Interviewer: The target is prefoldin subunit 2 from Giardia intestinalis, at a site where helices flank a pair of strands.

Its sequence is: MTGKEIDTAAQEYENLKGHAQALQEKLVHVTNDLREHKRVLETIEDIDSDRVAYRLVGEVLIKETVKEVKPYLSNTISSLQEVVKKLEEQLAGTEKQLLELRDKIETK

The starting minibinder, 71 residues long, is: PPEPLRKVYILFQDKDGNWYALRWVVDEDGDLVDVIESSSDDLSGDVIIFRDEDGNEWIEINGVAYLVVER

Predicted structure:
Amino acid sequence: MTGKEIDTAAQEYENLKGHAQALQEKLVHVTNDLREHKRVLETIEDIDSDRVAYRLVGEVLIKETVKEVKPYLSNTISSLQEVVKKLEEQLAGTEKQLLELRDKIETK
Amino acid sequence: PPEPLRKVYILFQDKDGNWYALRWVVDEDGDLVDVIESSSDDLSGDVIIFRDEDGNEWIEINGVAYLVVER
Repeated sequence: MTGKEIDTAAQEYENLKGHAQALQEKLVHVTNDLREHKRVLETIEDIDSDRVAYRLVGEVLIKETVKEVKPYLSNTISSLQEVVKKLEEQLAGTEKQLLELRDKIETK
Repeated sequence: PPEPLRKVYILFQDKDGNWYALRWVVDEDGDLVDVIESSSDDLSGDVIIFRDEDGNEWIEINGVAYLVVER
């Protein structure tokens, strides 16, 4: 590798490392959101299904019942689980790219 | 002083008009420790219901007003 090629590879490595760090931070955040939603669903199972409930969506409160909130929570949990899976796959792929790039720099 | 309620996710109102909230309990770092149901007597913030001149219903939580929409 020329000096310019080494500098470019080092820059790419640092960019990928930053991307992996961002994915990890997002994964932690989404995993915490998933945990929160699961705990909320567990709590609401003991609440009377006919009770009026207000669900915050954006900047408005939607007037519903506990019975209506439960499927919303279940659907949100499923969606968050899918996001966790995708982030885990992306992180694993980025970490593989980092290992491959580091090996190229070090073995040449 | 006790740690303030960080986030209200869902509000309930029973047949008698009593307010409850699912309240997030967080640690000093802001990490979720628990989610508990709190009655109106246990809420740390104010929940205020009002109507504007057009008849729209609003619920104010800790100084922030939210429009109520029926679905």

How do they meet?

Designer: The binder's first and sixth strands form backbone hydrogen bonds with the target's strands, while its second and third lie against a target helix. Every structure and outcome here is a computed prediction, untested by experiment.

Interviewer: The first trial is E37D, at a binder loop glutamate with no stable target contact. Is predicted binding diminished?

Designer: No, it is about the same, so the starting design remains our baseline. The binder shifts, but the aspartate finds no lasting partner either, which may explain the tie.

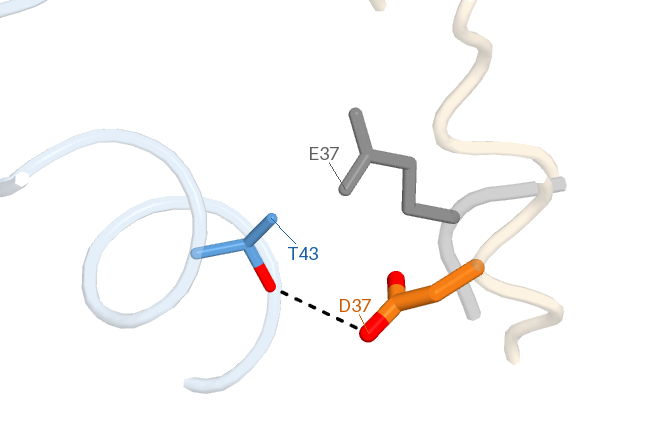
E37D near target Thr43, with the old binder overlaid on the new pose, the old side chain gray, the new one orange and target residues blue. Here and below, any dashes link polar atoms that lie close in one sampled model; only those that persist from model to model count as bonds in the text.

Interviewer: Binder Arg23, on the second strand, also lacks a consistent contact. Is modelled binding gained or reduced with R23W?

Designer: Gained, and R23W enters the baseline. The tryptophan has no lasting contact itself, but the binder repositions and its Ile10 meets target Leu73. The benefit may come from that new fit, even though it brings binder Asp34 and Glu37 near the similarly charged target Asp33 and Glu36.

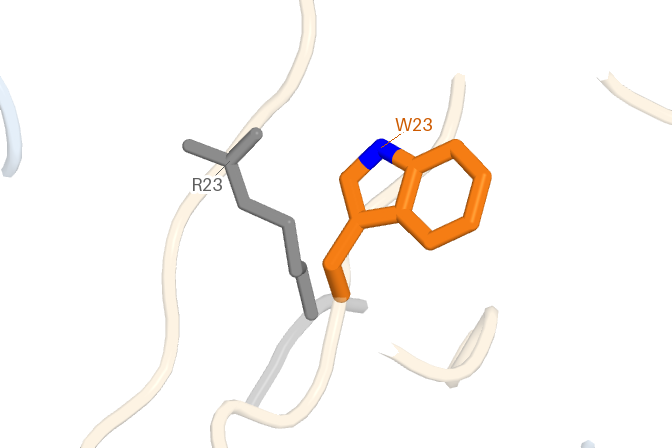
R23W, with the old binder overlaid on the new pose and no target residue near enough to draw.

Interviewer: In this baseline, neighbouring binder Trp24 has no regular partner. Would the predictions tag W24Y better, worse or a tie?

Designer: A tie, so tryptophan stays. The tyrosine grazes target Tyr72. Binder Val8 gains contact with target Leu61, while binder Phe12 and Leu22 lose target Val40 and His37 respectively, perhaps an even trade.

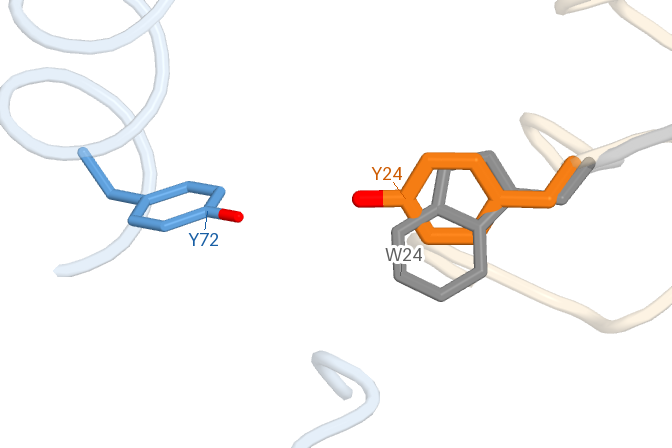
W24Y beside target Tyr72, with the old binder overlaid on the new pose.

Interviewer: I36T replaces a third-strand binder isoleucine that has no persistent contact. Is binding expected to diminish?

Designer: No, it holds about level, and the baseline stands. The threonine only brushes target Glu36. A new backbone hydrogen bond from binder Val33 to target His29 may offset binder Leu22 losing target His37.

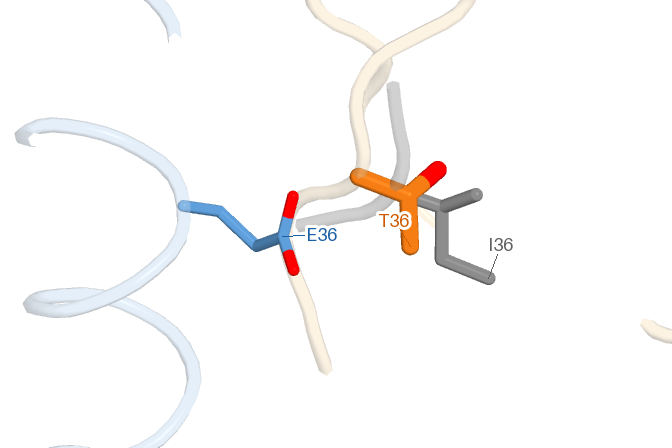
I36T beside target Glu36, with the old binder superimposed on the new pose.

Interviewer: Binder Val8, on the first strand, lightly touches target Leu56 and Leu61. Binder Leu67, on the sixth, rests on target Val60 and pairs its backbone with Leu61. Is predicted binding gained or reduced with V8D/L67K?

Designer: Reduced, and neither substitution is kept. The binder cannot be placed reliably, so its contacts are unknown. Putting charges beside hydrophobic target residues is a plausible cause, but I can't separate the two.

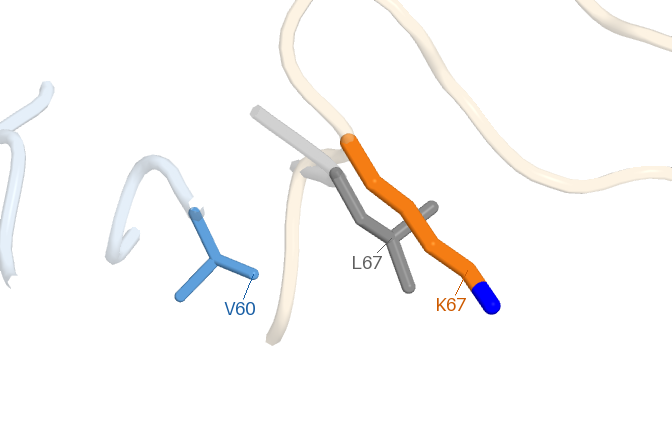
L67K with target Val60.

Interviewer: Binder Tyr20, on the second strand, lies against target Thr43. Is Y20H computed as better, worse or a tie?

Designer: Better, and it joins the baseline. Histidine keeps the Thr43 contact, and binder Val8 now settles against target Leu61. The smaller polar ring may let the binder sit more comfortably, though the local contacts don't show why.

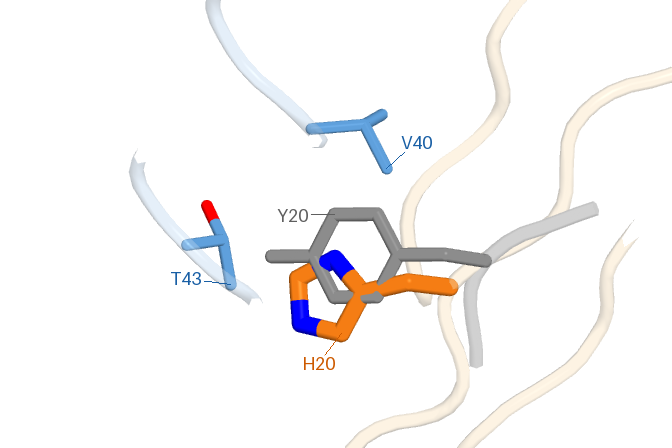
Y20H with target Val40 and Thr43.

Interviewer: Binder Leu11, on the first strand, meets target Tyr54 through both its side chain and a backbone hydrogen bond. Does L11G diminish predicted binding?

Designer: Yes, greatly, so leucine stays. The hydrogen bond survives, but the side-chain packing disappears and the binder shifts. Its Trp19 reaches Tyr54, while its Lys7 loses target Leu56 and Glu59, and its Val8 loses Leu61. Leucine probably anchors the strand against the aromatic ring, and flexible glycine may also loosen the strand itself.

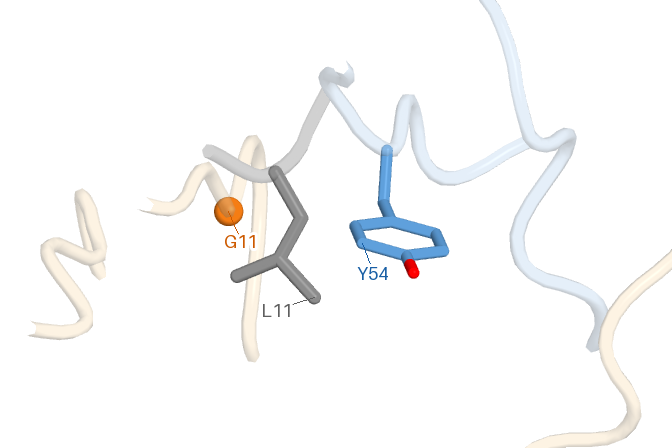
L11G with target Tyr54.

Interviewer: On that same strand, binder Tyr9 pairs its backbone with target Leu56. Is modelled binding gained or reduced with Y9S?

Designer: Gained, making this the baseline. Serine preserves the backbone bond, and binder Val35 picks up target Asp33. The pairing doesn't require a large ring, and a small side chain may fit more easily beside the target.

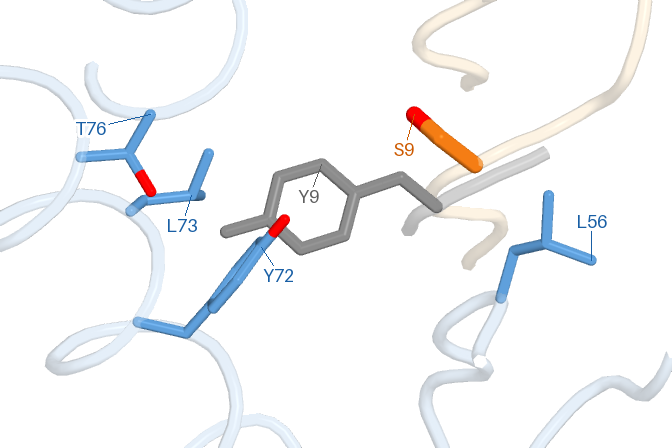
Y9S with target Leu56, Tyr72, Leu73 and Thr76.

Interviewer: K7L/S9G changes that serine, with its backbone bond, and binder Lys7, which touches target Leu56 and forms a salt bridge with Glu59. Which tag does the prediction give: better, worse or tie?

Designer: Better, and both carry forward. Leucine gives up the salt bridge, keeps Leu56 and adds a backbone hydrogen bond with target Gly58. Glycine retains the pairing with Leu56. Binder Trp19, Trp23 and Trp24 gain target Tyr54, Leu56 and Tyr72 respectively, although Trp24 leaves Leu56 and binder Val8 and Leu22 also lose contacts. Longer strand pairing and rearranged aromatic packing may explain the gain, but neither substitution can be credited alone.

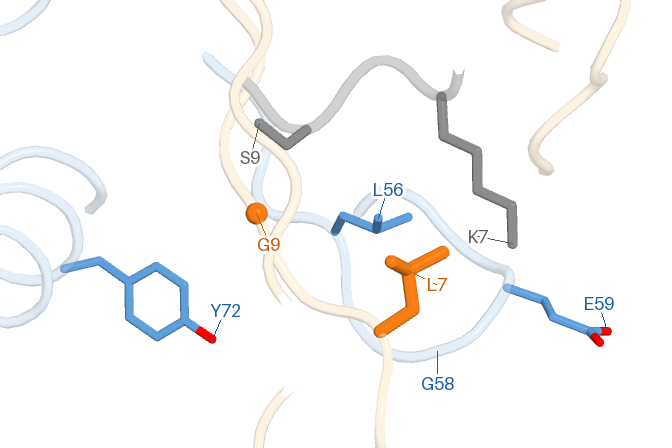
K7L/S9G with target Leu56, Gly58, Glu59 and Tyr72.

Interviewer: Binder Ser40, in a loop, just skims target Val40. Is predicted binding diminished in S40E?

Designer: No, it is roughly unchanged, and serine remains. The glutamate sits near target Glu36, another negative charge. A loop may have enough freedom to tolerate that.

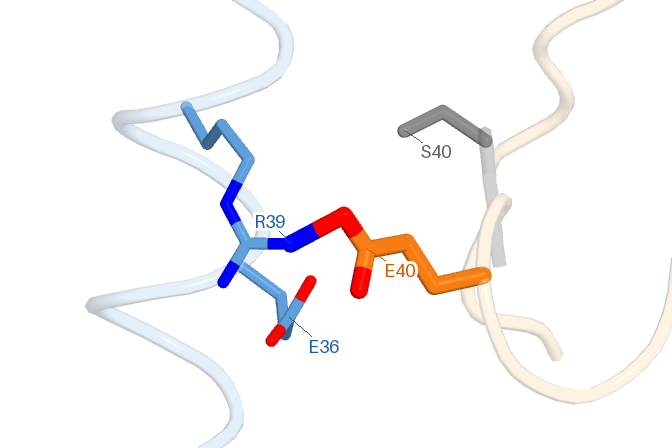
S40E with target Glu36 and Arg39, the old binder overlaid on the new pose.

Interviewer: Its loop neighbour, binder Asp41, holds no stable contact. Is computed binding gained or reduced with D41Q?

Designer: Reduced, so aspartate stays. Glutamine makes glancing contact with target Arg39, and binder Ile10 loses target Val69. Removing a negative charge might weaken a longer-range attraction to that arginine, but this is tentative.

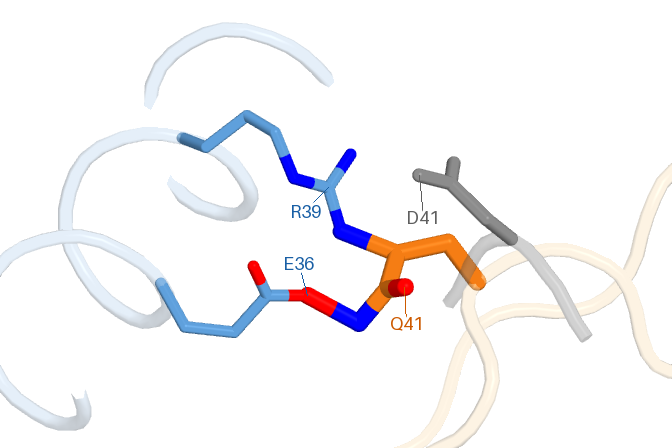
D41Q with target Glu36 and Arg39.

Interviewer: Binder Tyr66, on the sixth strand, covers target Leu56 and Leu61. Better, worse or tie for Y66R in the predictions?

Designer: Worse, and it is dropped. Arginine reaches both leucines and target Glu59, but binder Leu67 comes off target Val60. An aromatic ring probably suits this hydrophobic patch better than a flexible, charged side chain.

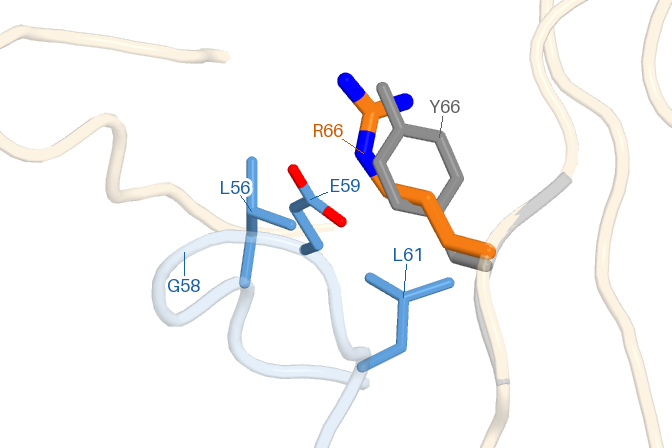
Y66R with target Leu56, Gly58, Glu59 and Leu61.

Interviewer: Binder Leu22, on the second strand, contacts target His37 and Val40, while binder Leu67 has its Val60 contact and backbone bond to Leu61. Is binding expected to diminish with L22V/L67K?

Designer: Yes, so both leucines remain. Valine keeps the same partners, while lysine keeps the backbone bond but loses Val60. Binder Tyr66 gains target Glu59, and binder Val35 loses His37. Both variants containing L67K fare worse, which suggests that hydrophobic cover of Val60 matters, but neither isolates it.

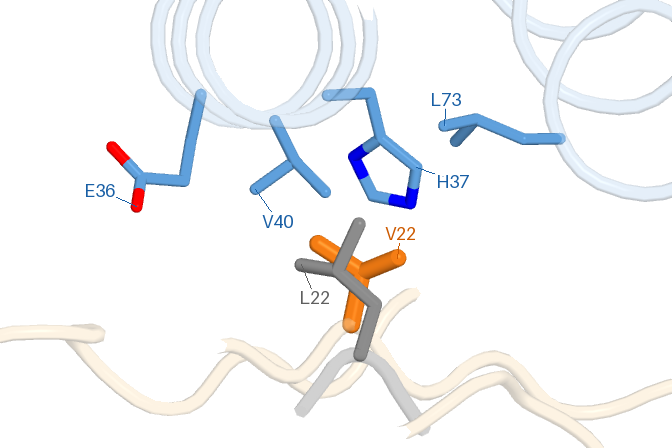
L22V with target Glu36, His37, Val40 and Leu73.

Interviewer: Binder Val35, on the third strand, sits against target Asp33 and His37. Is predicted binding gained or reduced with V35R?

Designer: Reduced, and valine stays. Although Asp33 offers an opposite charge, arginine finds no lasting partner. A compact side chain seems to fit this helix surface better than a long one.

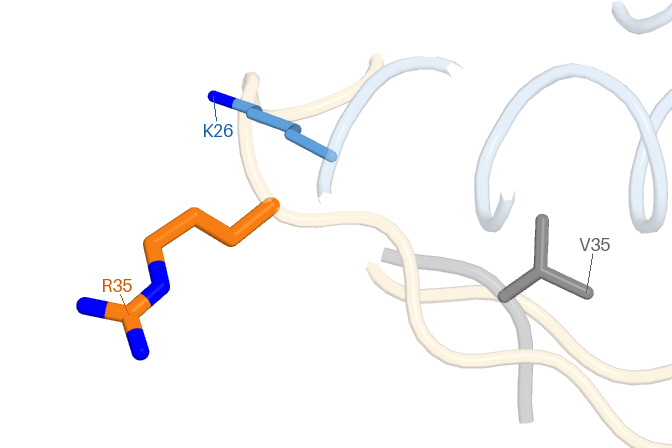
V35R with target Lys26, the old binder superimposed on the new pose.

Interviewer: Binder Phe12, on the first strand, nestles among target Val40, Thr43, Ile44, Ile47 and Ala53. How would you tag the modelled F12L: better, worse or tie?

Designer: Worse, leaving the baseline as it is. Leucine retains only Ile44, while binder His20 loses Thr43 and binder Val35 loses His37. It apparently cannot fill this largely hydrophobic pocket as the broad ring does.

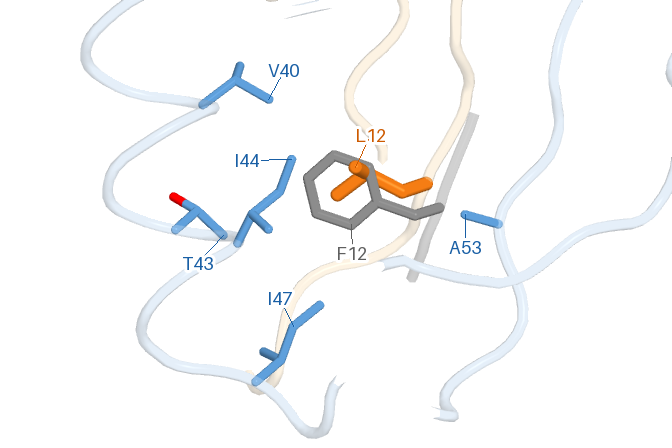
F12L with target Val40, Thr43, Ile44, Ile47 and Ala53.

Interviewer: Binder Trp24 now lies against target Tyr72 and Thr76. The binder's terminal Arg71 touches target Ile62 and Glu64, forming a salt bridge with the latter. Does W24F/R71H diminish predicted binding?

Designer: Yes, sharply, and neither is kept. Phenylalanine holds Thr76 but loses Tyr72. Histidine touches both of arginine's partners without the salt bridge, and binder Val35 loses target His37. The smaller ring and the missing charge pair could both contribute, in unknown shares.

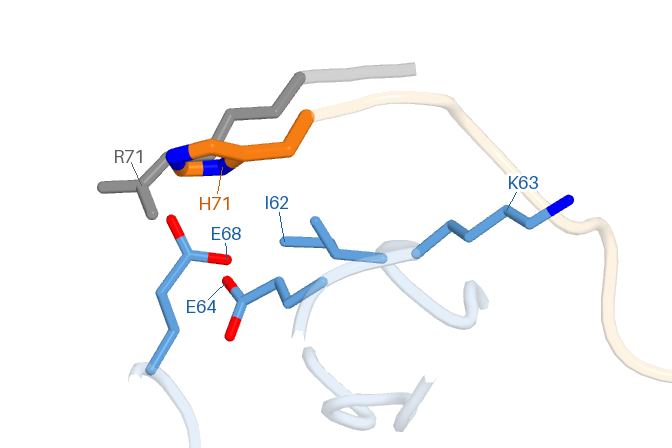
R71H with target Ile62, Lys63, Glu64 and Glu68.

Interviewer: Which design comes out best overall?

Designer: The one carrying K7L/Y9G/Y20H/R23W relative to the start. It is predicted to be far better than the starting design, and its interface is modelled with confidence.

Its sequence is: PPEPLRLVGILFQDKDGNWHALWWVVDEDGDLVDVIESSSDDLSGDVIIFRDEDGNEWIEINGVAYLVVER

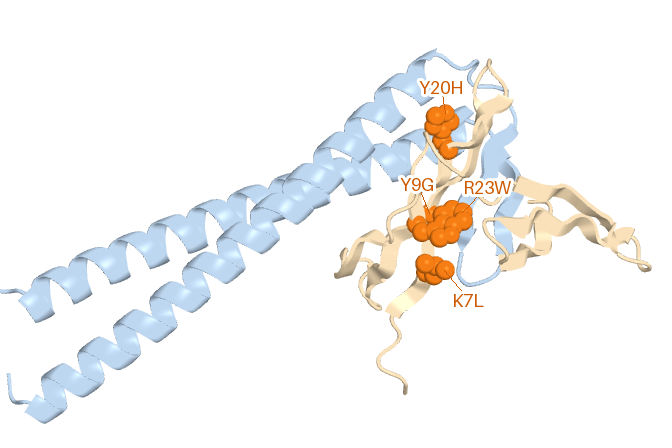
The final complex, with the target pale blue, the binder pale orange and side chains that differ from the start as orange spheres.

Interviewer: So what does this target want from a binder?

Designer: The predictions favor backbone pairing along both target strands: binder positions 7, 9 and 11 with target Gly58, Leu56 and Tyr54, and binder positions 67 and 69 with target Leu61 and Lys63. They also favor hydrophobic side chains around that pairing. The clearest cases are binder Leu11 against target Tyr54, binder Phe12 in the pocket around target Ile44, binder Tyr66 over the target leucines, and compact binder Val35 against the helix.

Elsewhere on the binder, they favor a small residue at 9, histidine at 20 and tryptophan at 23, which ends up against target Leu56, along with keeping Asp41. Leucines at 7, 22 and 67, tryptophan at 24 and the salt-bridging Arg71 also belong to the favored design, though their support comes from paired substitutions.

They disfavor trimming binder Leu11 or Phe12, or putting charges where the binder packs through Val35 or Tyr66, even with an opposite charge nearby. Keeping a backbone hydrogen bond does not, in these models, make up for losing the side-chain packing beside it.